The target is NADH-quinone oxidoreductase subunit C from Aquificota.

Target sequence: MVAMADWLDEVKSRLGEAVLDEVEFRGENTLVLDRGSLPHSLEVLKEEFGFNSLVDLCGLDTGEDQDPRFYVVYHLRNLDTKAQLRVKVGLNEGEKVPSACEVWAGANWMEREAYDMFGIEFEGHPDLTRLYLADDFPGHPLRKDYPTEGYDFEE

Starting minibinder: GDEEKFEFFEKLFKEMLKGLKKLKKEEGVDEEELRIFHRRFKRMIRERAADFPVEELEKLKKIFDERFKKVMKKLKEEQ

Predicted starting complex, target first:
Amino acid sequence: MVAMADWLDEVKSRLGEAVLDEVEFRGENTLVLDRGSLPHSLEVLKEEFGFNSLVDLCGLDTGEDQDPRFYVVYHLRNLDTKAQLRVKVGLNEGEKVPSACEVWAGANWMEREAYDMFGIEFEGHPDLTRLYLADDFPGHPLRKDYPTEGYDFEE
Amino acid sequence: GDEEKFEFFEKLFKEMLKGLKKLKKEEGVDEEELRIFHRRFKRMIRERAADFPVEELEKLKKIFDERFKKVMKKLKEEQ
Repeated sequence: MVAMADWLDEVKSRLGEAVLDEVEFRGENTLVLDRGSLPHSLEVLKEEFGFNSLVDLCGLDTGEDQDPRFYVVYHLRNLDTKAQLRVKVGLNEGEKVPSACEVWAGANWMEREAYDMFGIEFEGHPDLTRLYLADDFPGHPLRKDYPTEGYDFEE
Repeated sequence: GDEEKFEFFEKLFKEMLKGLKKLKKEEGVDEEELRIFHRRFKRMIRERAADFPVEELEKLKKIFDERFKKVMKKLKEEQ
């Protein structure tokens, strides 16, 4: 009855089958969540568990031969308790991730960054355009198959 | 080789910094925004160059730390 980390067990219990995997690494707890139920899961994390701060959101490409190839990674914080939780959601080419903008307005630019760099599409984003690179910039340069030698950005 | 890979990140850095300046055209880019940009760019290096030899990865990070210091210094001098 005394465990200070009981909130994580409660999160896993509440999210149930939406939790696909759990990883702890160097004191950081990561939950891999189901993409299809993500909007509900994120709302529960914010409204029921107090994760009111989206500290960071970024894309990740694990490689062309991996399944899932892409992840979106969320770093969440409860500002009242200082609890921190890392969430990963996997997807492959042609799939979309529900936007977190309705849960945390701060997701807006970071989702655009992930789109810009990796081509990850966020369903329901109010204005999903490139954040940094020009509209006609060729491709998504942080993809692992993007050429890094001999490439000319002025194609 | 290795110089072409460094040139890739150099071109990416320039394009992304140009994009940041466009986003902040009305207000201008401030020091905190440059620090956030630098932190995010370094993560991009680590992720995209994760399979580089450790020495090359550390050299890349050092090069762009120095580039960031120059950009920040120039920003401060123009204020």

Every structure and binding effect described here is a computational prediction, not a measurement.

## Design 1: R40N

The binder with R40N is predicted to bind far more weakly than the starting design, which remains the reference. Arg40, on the binder's second helix, forms salt bridges with target Asp56 and Glu113 and a hydrogen bond to the Leu57 backbone. The short, neutral asparagine reaches only Glu113, suggesting that this acidic patch needs length and positive charge.

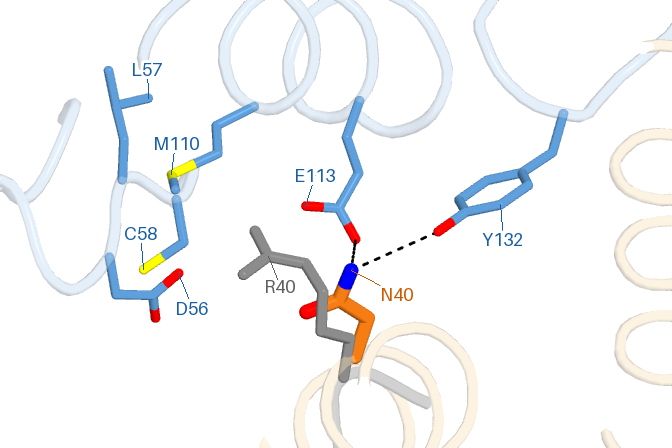
R40N near target Asp56, Leu57 and Glu113, with the old side chain gray, the new one orange and target residues blue. Throughout, dashed lines are the polar contacts of just the one model drawn; the text counts only contacts that most of the models share.

## Design 2: L23V + R40F

The computed effect of L23V + R40F is strongly unfavorable. On the binder's first helix, Leu23 rests against target Trp109 and Leu131, whereas valine only grazes Leu131. Phe40 lies against target Glu113, Met117 and Tyr132 but cannot replace arginine's polar bonds. Either loss could contribute.

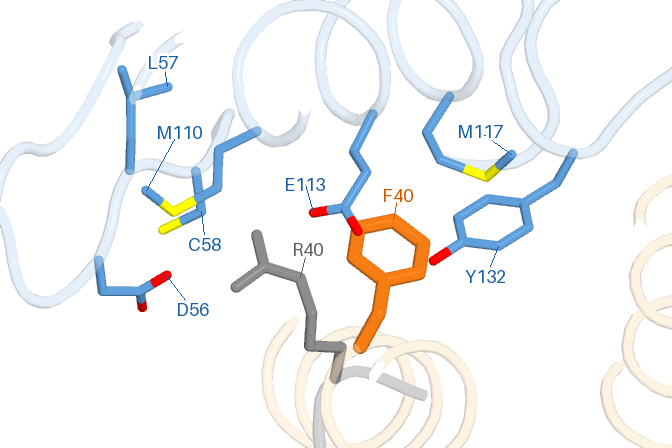
R40F beside target Asp56, Glu113, Met117 and Tyr132.

## Design 3: E15L + R40K

After E15L + R40K, the modelled interface is much less stable. Binder Leu15 packs against target Leu133 and Phe153, improving on glutamate's glancing contacts. Lys40 keeps the salt bridges but loses the bond to the target's Leu57 backbone. Charge alone may not replace arginine's branched hydrogen-bonding group, although Leu15 could share responsibility.

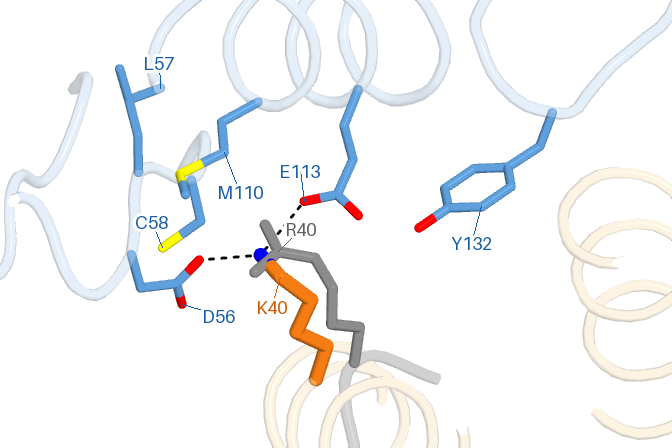
R40K beside target Asp56, Leu57 and Glu113.

## Design 4: F8Y + R40Q

Introduced into the reference, F8Y + R40Q severely impairs predicted binding. On the first helix, Tyr8 adds a hydrogen bond to target Tyr146 but gives up phenylalanine's contacts with Pro141 and Thr148. Neutral Gln40 makes no salt bridges, and the binder shifts on the target. Losing Arg40 may be enough to explain the result.

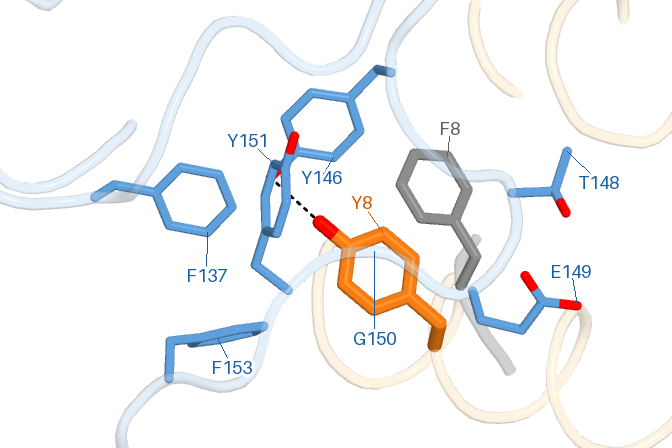
F8Y among target Tyr146, Glu149, Gly150 and Phe153.

## Design 5: R43F

With R43F, the binder is expected to hold the target much less firmly. Binder Arg43 sits one helical turn from Arg40 and also pairs with target Asp56 and Glu113. Phenylalanine keeps only the contact with Cys58, so packing apparently cannot make up for charge pairing here.

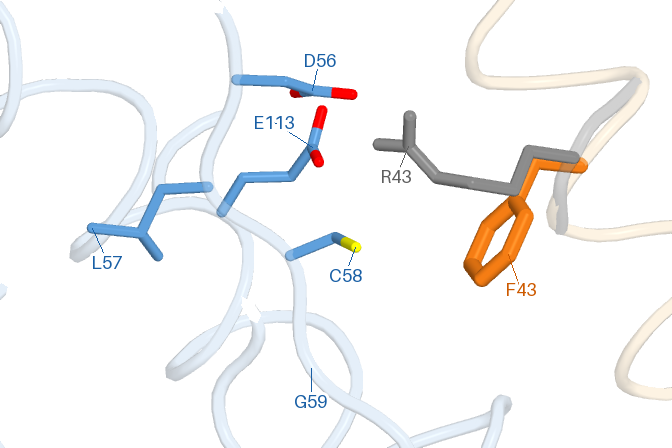
R43F near target Asp56, Cys58 and Glu113.

## Design 6: L20D + E47Y

The binder carrying L20D + E47Y is a far weaker predicted hit than the reference. Asp20, on the first helix, loses leucine's packing against target Tyr132. On the second helix, the backbone hydrogen bond from position 47 to target Lys144 disappears. Neither new side chain finds a lasting partner, and their effects cannot be separated.

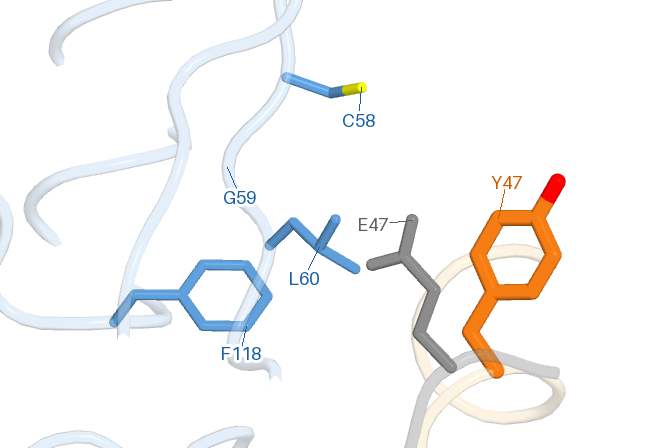
E47Y with target Cys58, Leu60 and Phe118.

## Design 7: L20R

L20R has an unfavorable effect on computed binding. Arginine still lies against target Tyr132, but nearby binder Leu23 loses contact with target Trp109 and Leu131. A charged residue at position 20 probably suits this hydrophobic patch less well than leucine.

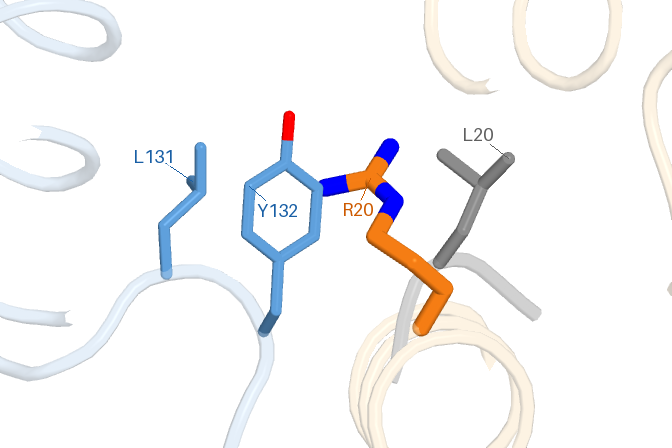
L20R beside target Leu131 and Tyr132.

## Design 8: R48E

The interface after R48E is predicted to be less stable. Arg48, on the binder's second helix, hydrogen-bonds to the backbone of target Arg143, Lys144 and Tyr146. Glutamate retains only packing against Leu142. It cannot donate hydrogen bonds to backbone carbonyls, which likely explains the decline.

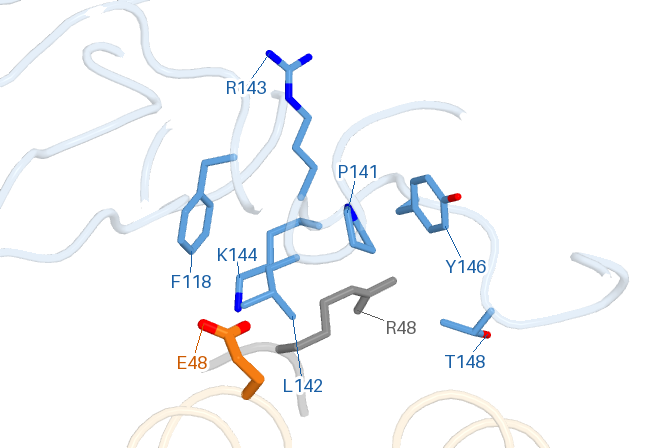
R48E beside target Leu142, Arg143, Lys144 and Tyr146.

## Design 9: K11R

Placing K11R in the reference leaves predicted binding about the same. Both side chains reach from the first helix to target Phe153, and arginine adds a hydrogen bond to its backbone. The extra bond brings no clear benefit, and Lys11 stays.

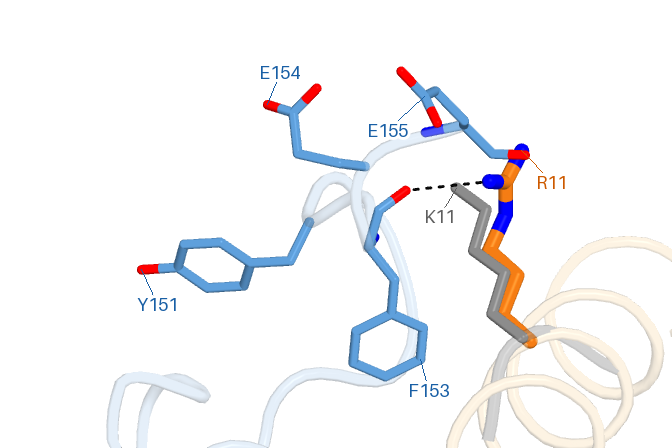
K11R next to target Phe153 and Glu154.

## Design 10: F8W + R43A

With F8W + R43A, the modelled binder grips the target far less firmly. Binder Trp8 extends to target Glu149 and Gly150 but leaves Phe153. Ala43 gives up all of arginine's contacts. The lost salt bridges echo R43F, so the decline cannot be pinned on tryptophan.

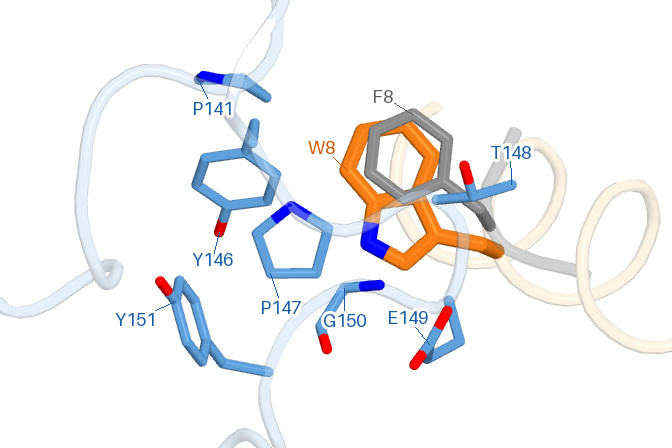
F8W among target Pro141, Tyr146, Thr148 and Glu149.

## Design 11: K22R

The binder with K22R is a stronger predicted hit and becomes the reference. Lys22, on the first helix, has no persistent target contact, while arginine hydrogen-bonds to the backbone of target Tyr132. With the charge unchanged, the gain probably comes from arginine's reach and bonding geometry.

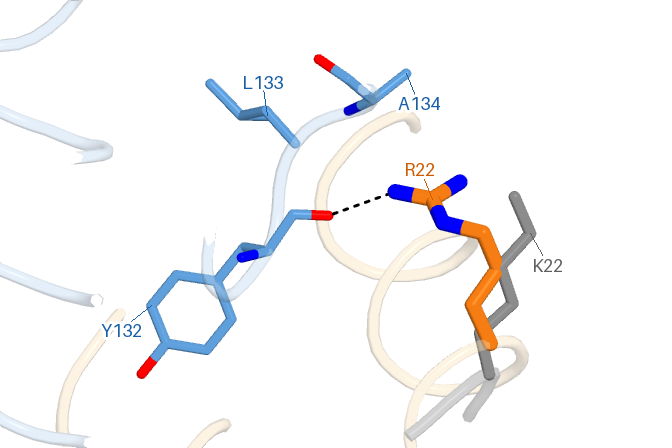
R22 after K22R, beside target Tyr132, Leu133 and Ala134.

## Design 12: F37L

The computed effect of F37L is roughly neutral. From the binder's second helix, leucine packs against target Trp109 and Tyr132 as phenylalanine does. An aromatic ring seems unnecessary here, though the reference keeps Phe37.

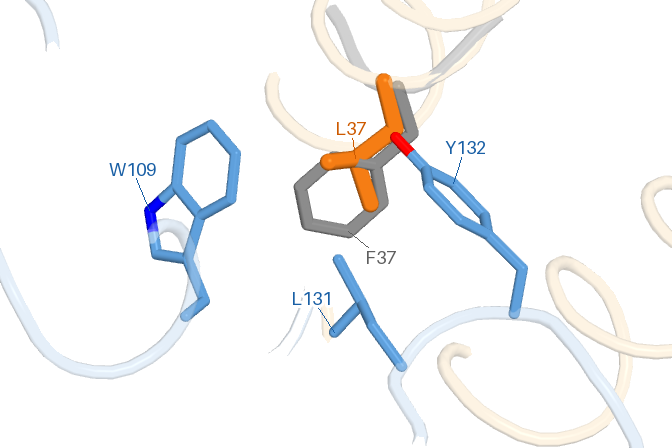
F37L beside target Trp109 and Tyr132.

## Design 13: E4R + R40Y

After E4R + R40Y, the predicted interface is far less stable. Near the binder's N-terminus, Arg4 turns a like-charge encounter with target Glu149 into a salt bridge. Tyr40, however, abandons the acidic patch and contacts only target Met117. Any benefit at position 4 appears to be overwhelmed.

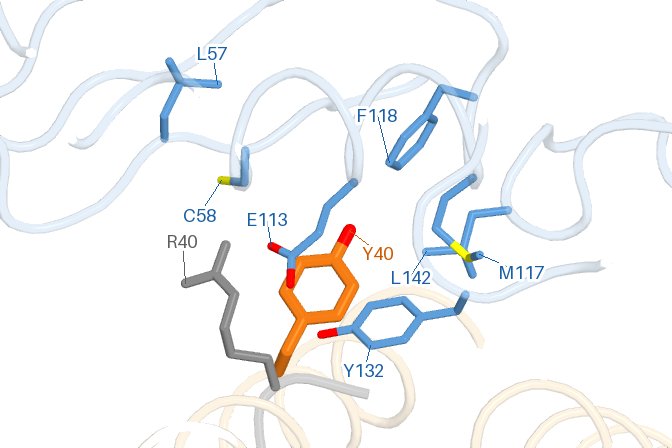
R40Y near target Leu57, Glu113 and Met117.

## Design 14: F9Y + M44L

Added to the reference, F9Y + M44L boosts predicted binding, and both substitutions are carried forward with Arg22. Binder Tyr9 brushes target Thr148, where phenylalanine had no regular contact. Leu44, on the second helix, keeps methionine's packing against target Glu113 and Leu142 but loses Met117, while binder Ile36 gains contact with target Trp109. These small changes do not clearly explain the gain or assign it to either substitution.

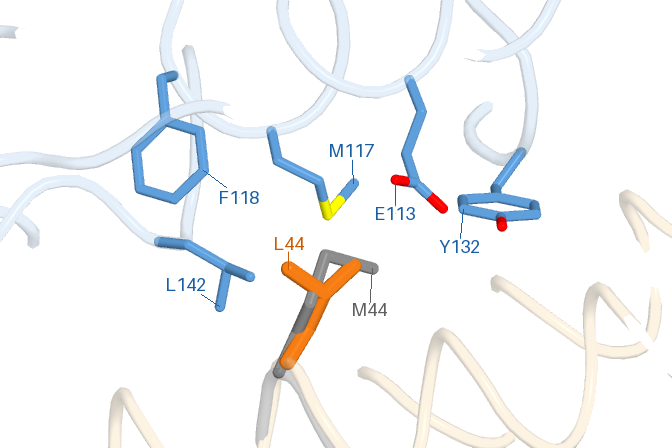
M44L among target Glu113, Met117 and Leu142.

## Design 15: F6L + E15H

With F6L + E15H, the binder is expected to hold the target about as firmly as the reference does. Binder position 6 stays clear of the target, and His15 lies against target Phe137 and Phe153, as Glu15 does in this reference. Neither substitution is kept.

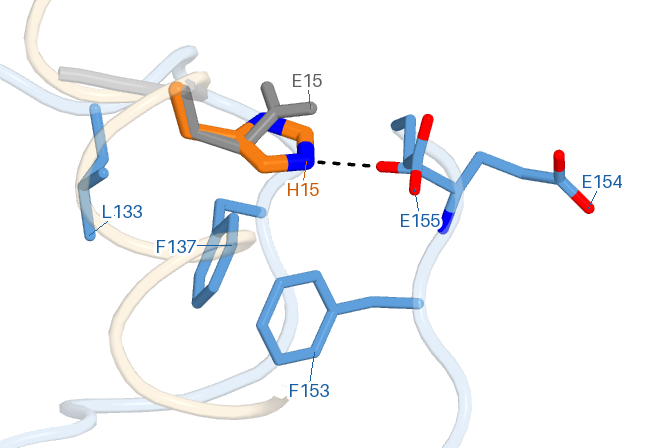
E15H beside target Phe137 and Phe153.

## Design 16: R22M

The binder with R22M is a much weaker predicted hit. Methionine loses the hydrogen bond to the target's Tyr132 backbone and the packing against Ala134. The salt bridge between binder Glu27 and target Arg112 also goes. Together with K22R, this points to a specific role for arginine's hydrogen-bonding tip.

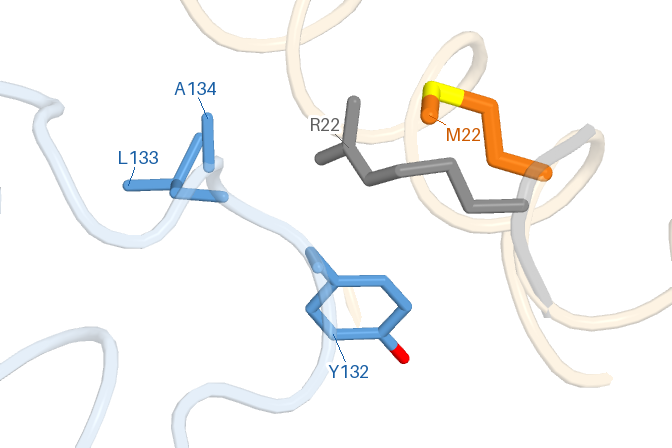
R22M near target Tyr132 and Ala134.

## Design 17: R40L

R40L is strongly unfavorable for computed binding. Leucine packs against target Glu113, Met117 and Tyr132, but the salt bridges and the Leu57 backbone bond vanish, and the binder changes position. As with R40N, this one substitution is enough, supporting Arg40 as a polar anchor.

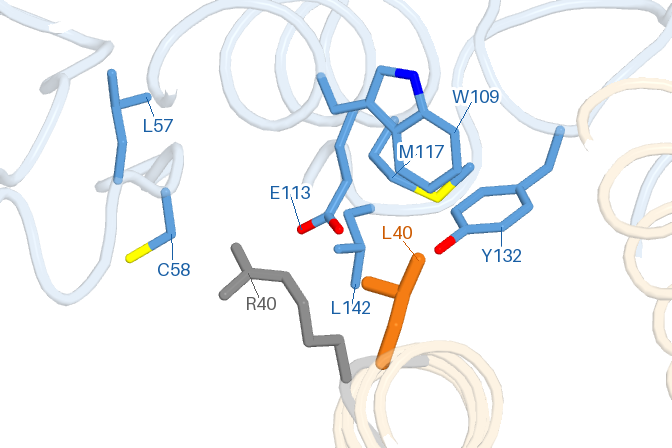
R40L among target Glu113, Met117 and Tyr132.

## Design 18: F8H + I45W

After F8H + I45W, the modelled interface is less stable. Binder His8 keeps target Tyr146 but trades Thr148 and Phe153 for Glu149 and Gly150. On the second helix, Trp45 only skims target Leu142, as isoleucine does. The smaller, more polar ring at position 8 may pack less well, but a cost from tryptophan cannot be excluded.

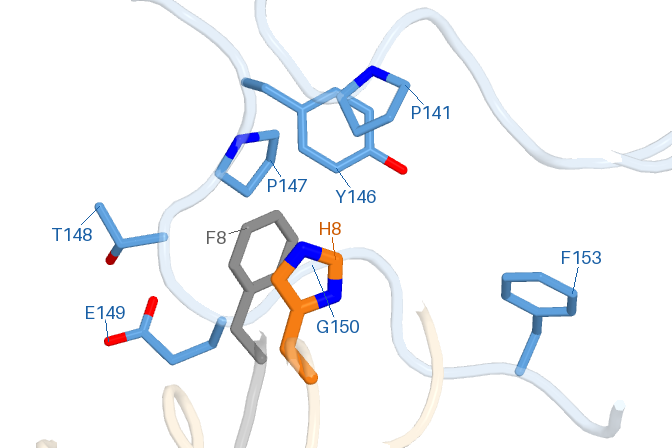
F8H among target Tyr146, Thr148, Glu149 and Phe153.

## Design 19: L44M + Q79D

In the reference, L44M + Q79D makes little difference to predicted binding, and neither is kept. Binder Met44 regains contact with target Met117, while the C-terminal position 79 has no stable target contact either way. Methionine and leucine thus look similarly suitable. This hints that Tyr9 contributed to the gain in design 14, though it is never tested alone.

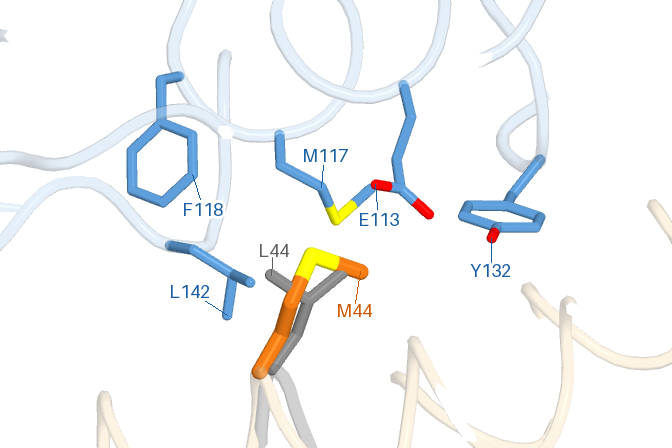
L44M among target Glu113, Met117 and Leu142.

## Final design

The best design overall is design 14, which differs from the start by F9Y + K22R + M44L. It is predicted to bind better than the starting binder, with a confidently modelled interface.

Final sequence: GDEEKFEFYEKLFKEMLKGLKRLKKEEGVDEEELRIFHRRFKRLIRERAADFPVEELEKLKKIFDERFKKVMKKLKEEQ

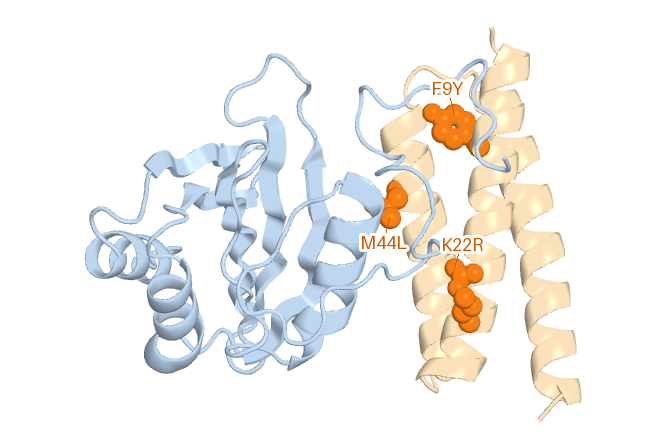
The final complex, with the target pale blue, the binder pale orange and side chains that differ from the start as orange spheres.

## What the target wants

The predictions favor arginine at four binder positions. Arg40 and Arg43 pair with the target's acidic patch at Asp56 and Glu113. Arg48 bonds to the backbone of the target loop from Arg143 to Tyr146, and Arg22 to the backbone of Tyr132. Every design that replaces Arg40 or Arg43 has far weaker predicted binding, including one with lysine at 40.

Around these anchors, the models favor hydrophobic side chains: Leu20 against target Tyr132, phenylalanine or leucine at 37 against Trp109 and Tyr132, and leucine or methionine at 44 against Leu142. Phe8 and Leu23 are sensible to retain, although their replacements appear only alongside other substitutions, and the same caveat applies to the benefit of Tyr9. Binder position 11 accepts lysine or arginine, and positions 6, 15 and 79 tolerate some change.

The predictions argue against charge at binder position 20, an acid at 48, and trading the polar bonds at 22, 40 or 43 for a nonpolar side chain.